User: Which surface of the target, a DinB-like domain-containing protein from Bacteroidota, does this 94-residue minibinder cover?

Target: MLRMVDIIHHRESIFEQLRKLDADKKPEFGVMTPQHMVEHLAYVVRFSNGKLPQKLHYRDEKAEKFKQYTIYTDRELMPGFKAPMLGDEPARLVHTDINAALANLHQELEDFDAFFANMPDAKPVSPTLGELDYKEWVIFHNKHFKHHLKQFGLA

Starting binder: GDDDDGEEITPRLRKRLEEMVKEIGKLDKEVGKKLAEIVKNSKYPGQAANALQALLAKLPDMKSRDSVYQVIFQLFMWSESPTVLKAFDAVLKE

A model of the two together, with the target as the first chain:
């Protein structure tokens, strides 16, 4: 049974909350600052909007099991979820401040919409889940955003 | 333990498992101790997965079982072991 929390399609509410987030707020878990979290979300959205194509890092059987867990159950992402391709420390920040990072995240989501509007049958590869269609990417991004919102007490 | 994946738990994975178990132990000291012992005594991810499944069978409530699932999930993310993949099936069915 799929969870129908639709953060991606109601994104302006999330950006309203994120703009109010104190840039120095400590995470509930992990080591990211708020700006690291925002830049991480944008980076992962780029896997799905044509701008940063990925290859599958897992063998097919593993990717299919993870896809079943992530997309086709009601389970949230586990606390401590860290994809193996990520380093032990947060990636180096590239934006001058959190507001610039938020503007970039918003643009990446707009590009996600445009990509699938132009190529509705596309199946961009998730590095851990394999090929995902539009509906599957929306489910993944909803869970991924919720996971990181929980990281900062916003969900 | 089952060593069918041929690859030992790496220092990087071991560090992550130890950190995760420490945080679990802050909330559930008894389960944390059992998890720490499994991580300490396991050379291979499949060996750890087998021990975690055995622990699951003994736990009475969902919160305690969720702590074990968290560790199985971490092994799953980092290992191609067939034994770990099979242990993850149990997580999917819960």
């Amino acid at each position: 049974m799929l969870r129908m929390v639709d953060i991606i399609h109601h994104r302006e509410s999330i950006f309203e909350q994120l703009r109010k987030l104190d840039a120095d707020k400590k995470p509930e878990f992990g080591v990211m600052t708020p700006q690291h979290m925002v830049e991480h979300l944008a980076y992962v959205v780029r896997f799905s909007n044509g701008k940063l194509p990925q290859k599958l890092h897992y063998r097919d059987e593993k990717a299919e099991k993870f896809k079943q867990y992530t997309i086709y159950t009601d389970r949230e992402l586990m606390p401590g979820f860290k994809a193996p391709m990520l380093g032990d420390e947060p990636a180096r920040l590239v934006h001058t401040d959190i507001n610039a990072a938020l503007a970039n995240l918003h643009q990446e989501l707009e590009d996600f919409d445009a990509f699938f509007a132009n190529m509705p049958d596309a199946k961009p590869v998730s590095p851990t889940l394999g090929e995902l269609d539009y509906k599957e990417w929306v489910i993944f991004h909803n869970k991924h955003f919720k996971h990181h919102l929980k990281q900062f007490g916003l969900a | 333990g089952d060593d069918d994946d041929g690859e030992e738990i790496t220092p990087r994975l071991r560090k992550r498992l130890e950190e995760m178990v420490k945080e679990i132990g802050k909330l559930d000291k008894e389960v944390g101790k059992k998890l720490a012992e499994i991580v300490k005594n396991s050379k291979y991810p499949g060996q750890a997965a087998n021990a975690l499944q055995a622990l699951l069978a003994k736990l009475p409530d969902m919160k305690s079982r969720d702590s074990v699932y968290q560790v199985i999930f971490q092994l799953f993310m980092w290992s191609e072991s067939p034994t770990v993949l099979k242990a993850f099936d149990a997580v999917l069915k819960e």

Model: It covers a target helix bearing K62, K65, F66 and Y69, plus nearby loops, particularly the stretch from M78 to D88. Every structure and binding effect discussed here is computed, not measured. Each mutant is compared with the template, meaning the best design so far.

User: Binder D89, in helix 5, forms a salt bridge with target K65. What would you expect D89Q to do to binding, if anything?

Model: It is predicted to weaken it, so the starting design remains the template. Glutamine still rests against target K65, but a neutral amide probably cannot replace the attraction between opposite charges.

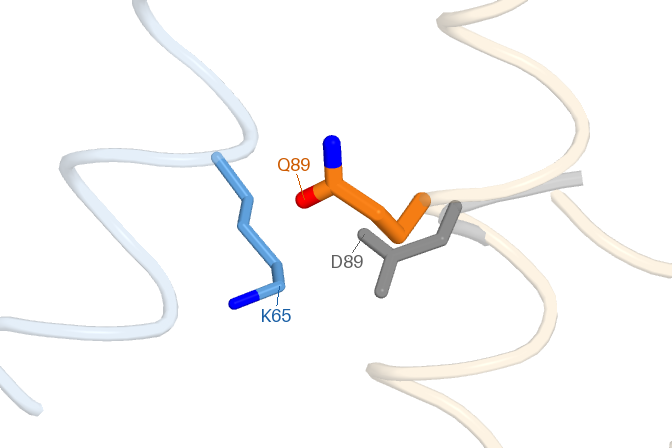
Binder D89Q beside target K65, with the old side chain gray, the new one orange and target residues blue. These views use one predicted model apiece and draw its polar contacts as dashes; some don't hold up in repeat predictions, and the text doesn't count them.

User: Binder W78, in helix 4, lies against target P84. True or false: W78F strengthens binding.

Model: True, predicted binding improves, and this mutant becomes the template. Phenylalanine keeps target P84 and adds contact with K82, while binder R16 gains a hydrogen bond to the target's G80 backbone. The smaller ring may settle more easily against this loop.

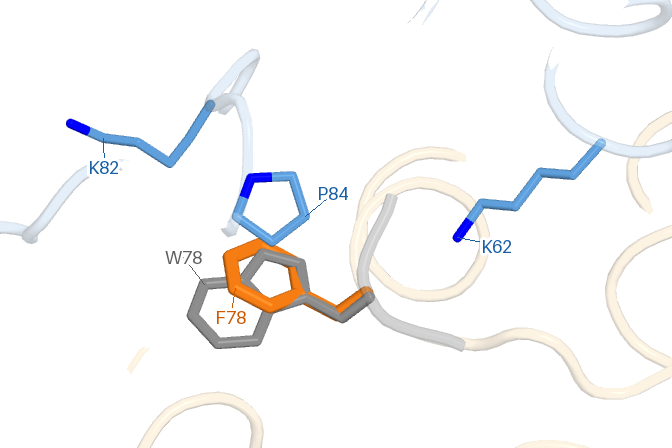
Binder W78F with target K62, K82 and P84.

User: Binder F88, in helix 5, touches target K65 and Y69. I need a binder at least as good as the template. Does F88W clear that bar?

Model: No, it is predicted to fall short. Tryptophan keeps target Y69 but trades K65 for M78, and binder V91 and L92 lose contacts. The larger ring probably disturbs how helix 5 sits.

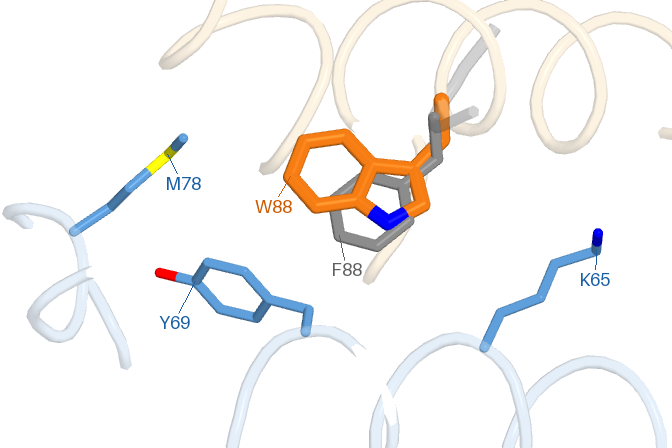
Binder F88W with target K65, Y69 and M78.

User: Binder M77, in helix 4, nestles against target F66 and F81, and its backbone hydrogen-bonds to Y58 and K62. I'm worried M77K might hurt binding. Should I be?

Model: Yes, binding is predicted to worsen. Lysine adds hydrogen bonds to the target backbone at G80, F81 and K82 but loses F66. Those bonds may not repay the cost of taking a charge out of water and placing it among aromatic rings.

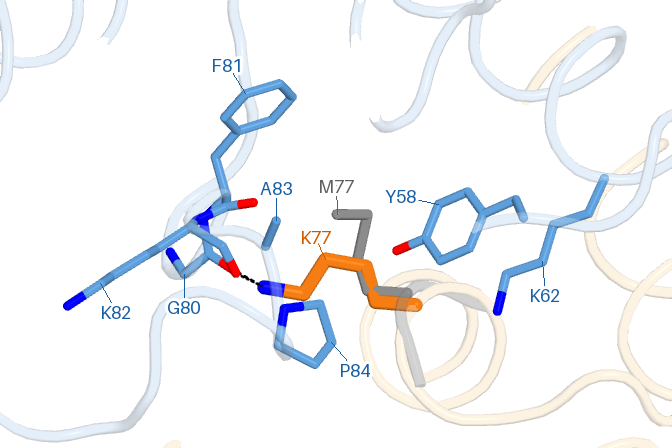
Binder M77K with target Y58, K62 and the loop from G80 to P84.

User: In the template, binder Q70 in helix 4 meets target P79. What is the expected outcome of Q70L?

Model: Diminished binding is expected. Leucine contacts target M78 instead, and binder R16 loses its hydrogen bond to target G80. A polar side chain may suit the backbone groups of this loop better.

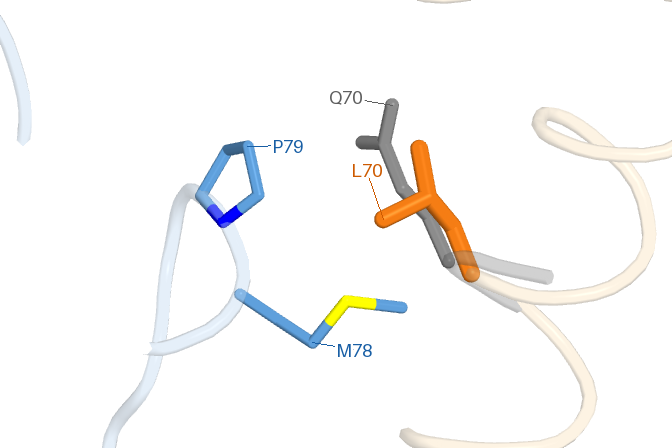
Binder Q70L with target M78 and P79.

User: Binder E80, in a loop, leans on target R59 and hydrogen-bonds to its backbone. What's the verdict on E80Y?

Model: Unfavorable, with weaker predicted binding. Tyrosine lies against target R59 and K62, but the hydrogen bond is gone. Removing a negative charge beside these basic residues probably costs more than the ring adds.

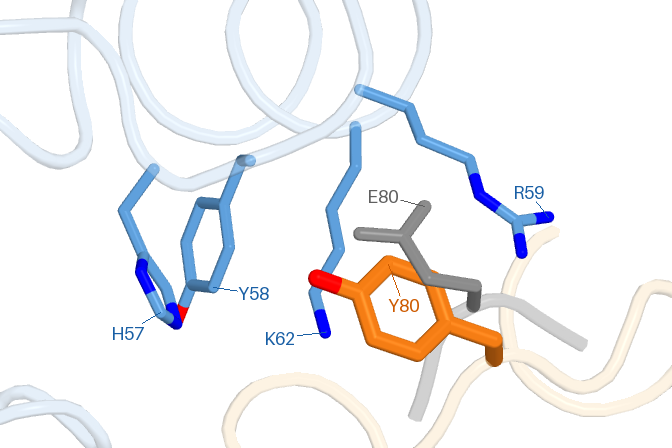
Binder E80Y with target H57, Y58, R59 and K62.

User: Back at binder Q70, which touches target P79, what would you expect from Q70V?

Model: Weaker binding, by the prediction. Valine only grazes target M78 and P79. Like leucine, it lacks glutamine's hydrogen-bonding amide, and its shorter reach may be a further handicap.

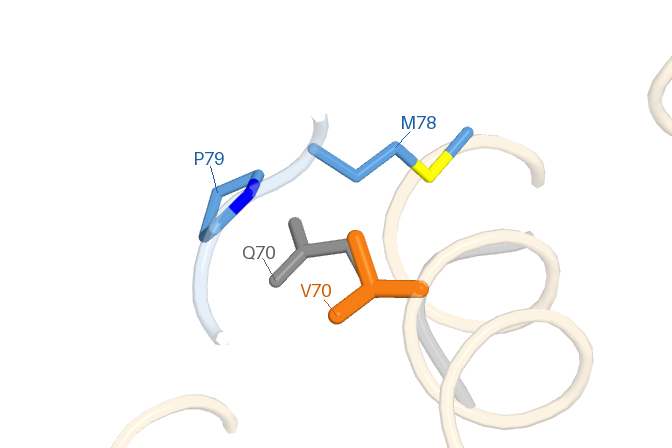
Binder Q70V with target M78 and P79.

User: Binder L85, in helix 5, sits against target E61, K62 and K65. True or false: L85F strengthens binding.

Model: False; modelled binding gets weaker. Phenylalanine touches the same target residues, so its own contacts do not explain the result. Binder Q70 and F78 shift their contacts, perhaps because the added bulk nudges the interface.

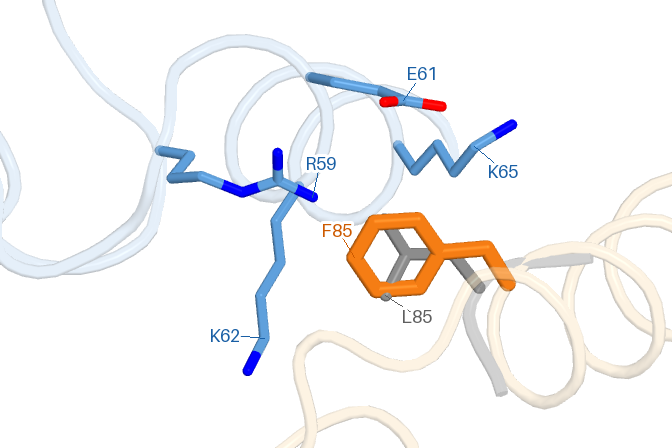
Binder L85F with target R59, E61, K62 and K65.

User: Binder R12, in helix 1, forms a salt bridge with target D88 and hydrogen bonds to the backbone of P84 and L86. Does R12M at least match the template?

Model: No, its predicted binding falls short. Methionine merely brushes target D88. It has much of arginine's length but neither its charge nor its hydrogen-bond donors, which are probably what this loop responds to.

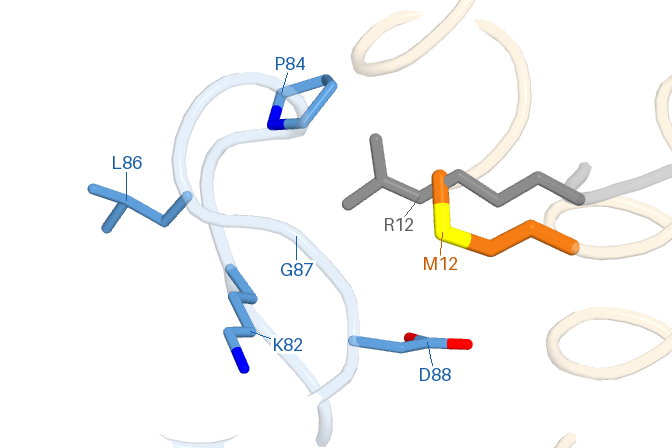
Binder R12M with target P84, L86 and D88.

User: Binder V91, in helix 5, contacts target Y69. Should I worry about V91Q?

Model: Yes, binding is predicted to suffer. The new residue's backbone hydrogen-bonds to target R75, but the Y69 contact disappears, and binder F88 and L92 lose contacts too. A compact nonpolar group seems to fit better beside the target's tyrosine.

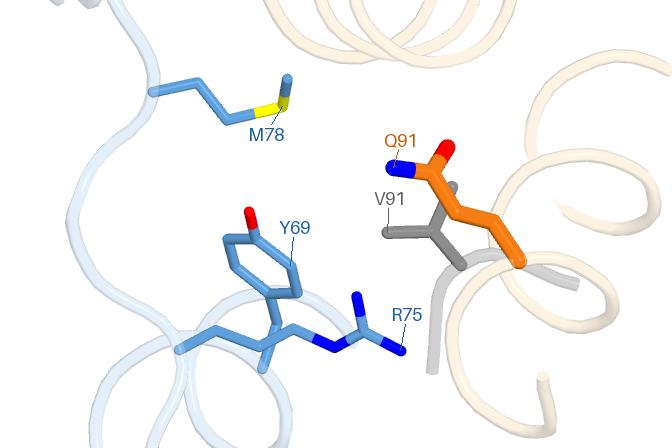
Binder V91Q with target Y69, R75 and M78.

User: Returning to binder L85, against target E61, K62 and K65, what is the expected outcome of L85I?

Model: Computed binding diminishes. Isoleucine keeps those partners and adds a hydrogen bond from its backbone to target K65, so the contacts again offer no clear explanation. Together with L85F, this suggests that leucine's particular shape matters.

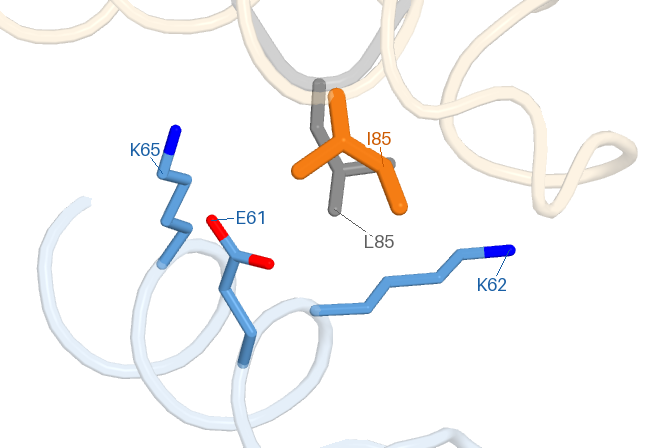
Binder L85I with target E61, K62 and K65.

User: Binder R12 pairs with target D88 and bonds to the P84 and L86 backbone. What's the verdict on R12A?

Model: Unfavorable, as predicted binding weakens. Alanine makes no lasting contact with the target. Long and short nonpolar replacements both lose out, which points to arginine's charged tip as the useful part.

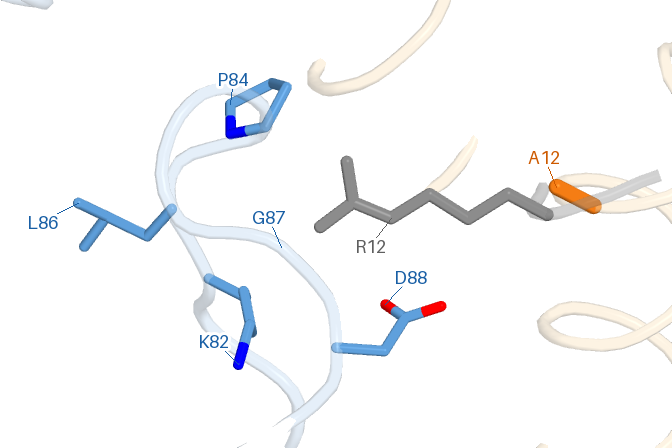
Binder R12A with target P84, L86 and D88.

User: The template's F78 rests on target K82 and P84. What would you expect F78R to do?

Model: It is predicted to weaken binding. Arginine only skims target K62 and K82, and binder R12 loses its hydrogen bonds to the target backbone. The lysines may repel the new positive charge, and no ring remains to cover the proline.

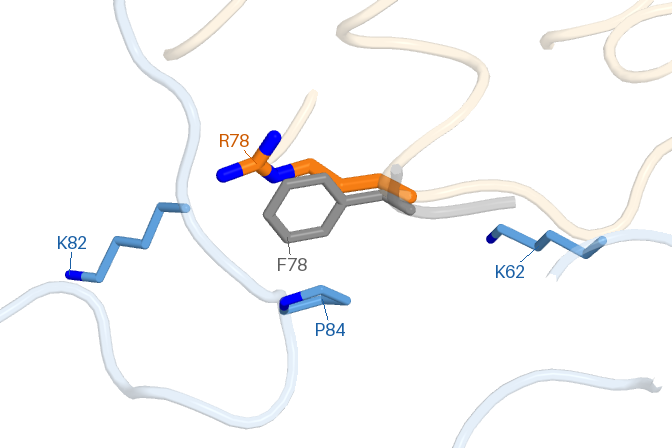
Binder F78R with target K62, K82 and P84.

User: Binder F76, in helix 4, touches target K62, K65 and F66, and its backbone hydrogen-bonds to K62. True or false: F76I strengthens binding.

Model: False; computed binding gets weaker. Isoleucine keeps the hydrogen bond and touches target K62 and F66, though not K65, while binder L85 loses target K62. A side chain that branches right next to the backbone may sit awkwardly in this helix.

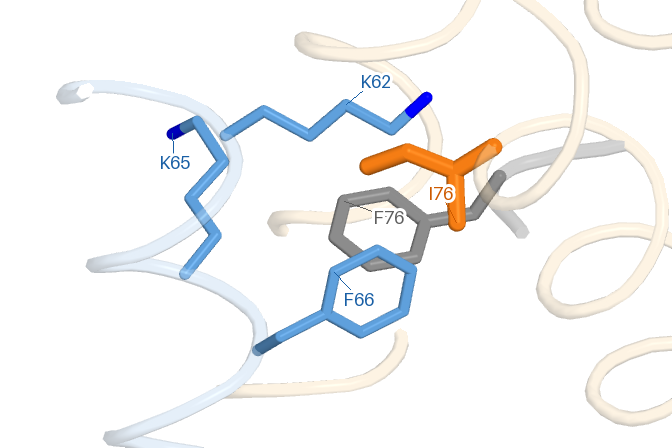
Binder F76I with target K62, K65 and F66.

User: Binder M20, in helix 1, only just reaches target P79 and G80. Is M20Y at least as good as the template?

Model: No, it falls short in the prediction. Tyrosine hydrogen-bonds to the backbone of target P79, but binder Q70 loses that proline and binder F78 loses target K82. Making room for the ring may cost more than the bond returns.

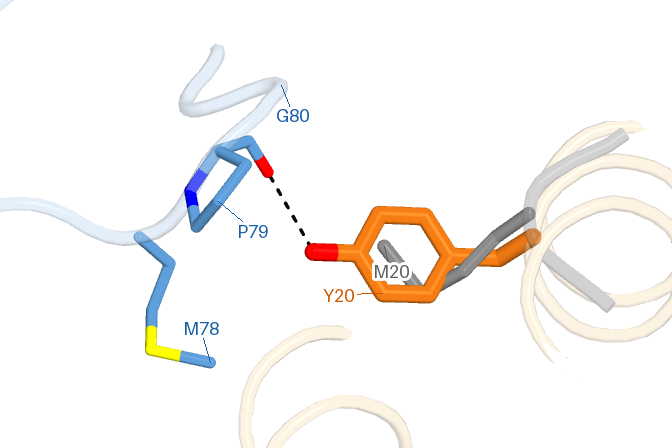
Binder M20Y with target M78, P79 and G80.

User: Binder F88 lies against target K65 and Y69. I'm worried F88Q might hurt binding. Should I be?

Model: Yes, binding is predicted to be far worse. Glutamine hardly reaches target Y69 and loses K65. Given the tryptophan result, this spot appears to need a nonpolar ring of about phenylalanine's size, and removing it costs more than enlarging it.

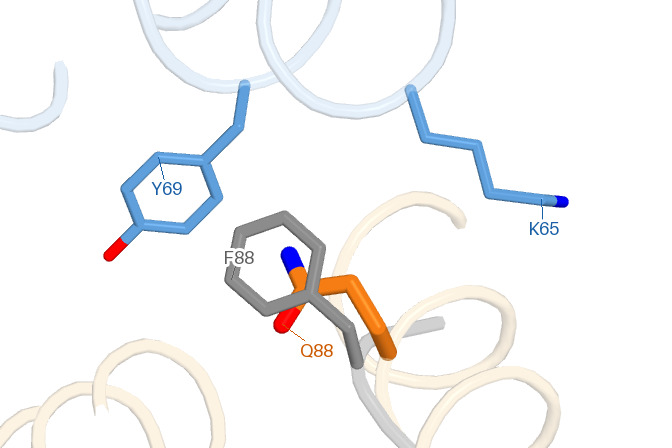
Binder F88Q with target K65 and Y69.

User: Binder F76 contacts target K62, K65 and F66, with its backbone bonded to K62. What is the expected outcome of F76A?

Model: Improved binding is predicted, so this mutant, which also carries W78F, becomes the template. Alanine retains the backbone bond to target K62 and the contact with F66. Elsewhere, binder R12 gains contact with target P84, and binder M20 with target M78. Alanine is small and favors helices, so it may let the binder settle in a way that neither phenylalanine nor isoleucine allows.

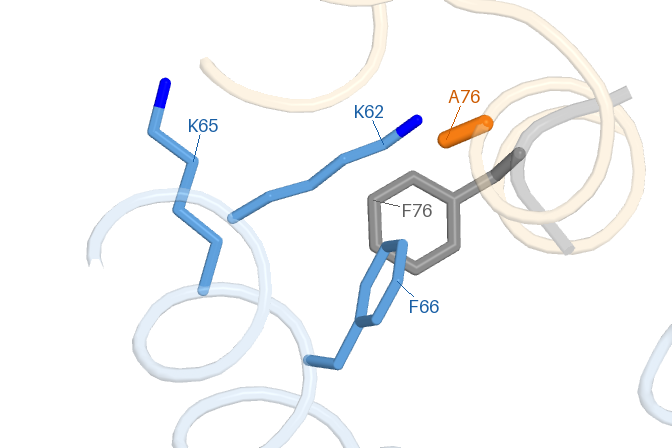
Binder F76A with target K62, K65 and F66.

User: In this template, binder D89 both touches target K65 and forms a salt bridge with it. What's the verdict on D89P?

Model: Unfavorable, with weaker modelled binding. Proline still touches target K65 but, like glutamine, gives up the salt bridge, which is the likely shared cause. It may also strain helix 5.

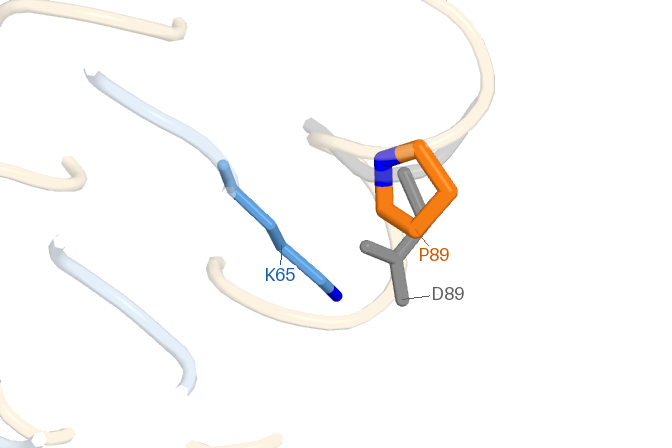
Binder D89P with target K65.

User: Which design comes out best overall?

Model: The one carrying W78F and F76A. Its predicted binding is far better than that of the start, and its interface is modelled with confidence.

Final binder: GDDDDGEEITPRLRKRLEEMVKEIGKLDKEVGKKLAEIVKNSKYPGQAANALQALLAKLPDMKSRDSVYQVIFQLAMFSESPTVLKAFDAVLKE

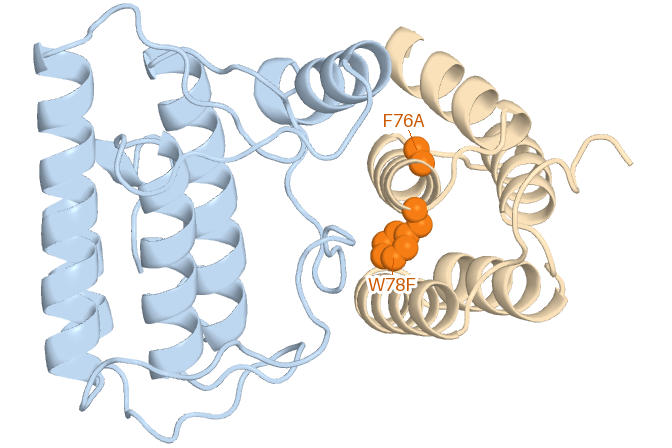
The whole final complex, with the target pale blue, the binder pale orange and the side chains changed by F76A and W78F as orange spheres.

User: So what does this target want from a binder?

Model: The predictions favor a nonpolar center with carefully sized side chains. Binder F88 covers target K65, F66 and Y69, flanked by binder L85 and V91. Binder M77 reaches target F66 and F81, and phenylalanine at binder position 78 suits target P84. Binder F73 and L92 also lie against the target helix, though no mutant tests them. At binder position 76, alanine is preferred, and the backbone supplies the hydrogen bond.

Around that center, they favor complementary polar groups: binder R12 with target D88, binder E80 with target R59 and K62, and binder D89 with target K65. In the final model, binder Q70 hydrogen-bonds to the target backbone at E76 and M78.

On the binder, the predictions argue against removing those charges or Q70's amide, putting a positive charge at 77 or 78, and using glutamine at 91 or especially 88. They also disfavor larger side chains at 20, 85 and 88, and isoleucine at 76 or 85. A new hydrogen bond or a bulkier residue is no guarantee of better predicted binding here, where fit seems to matter more.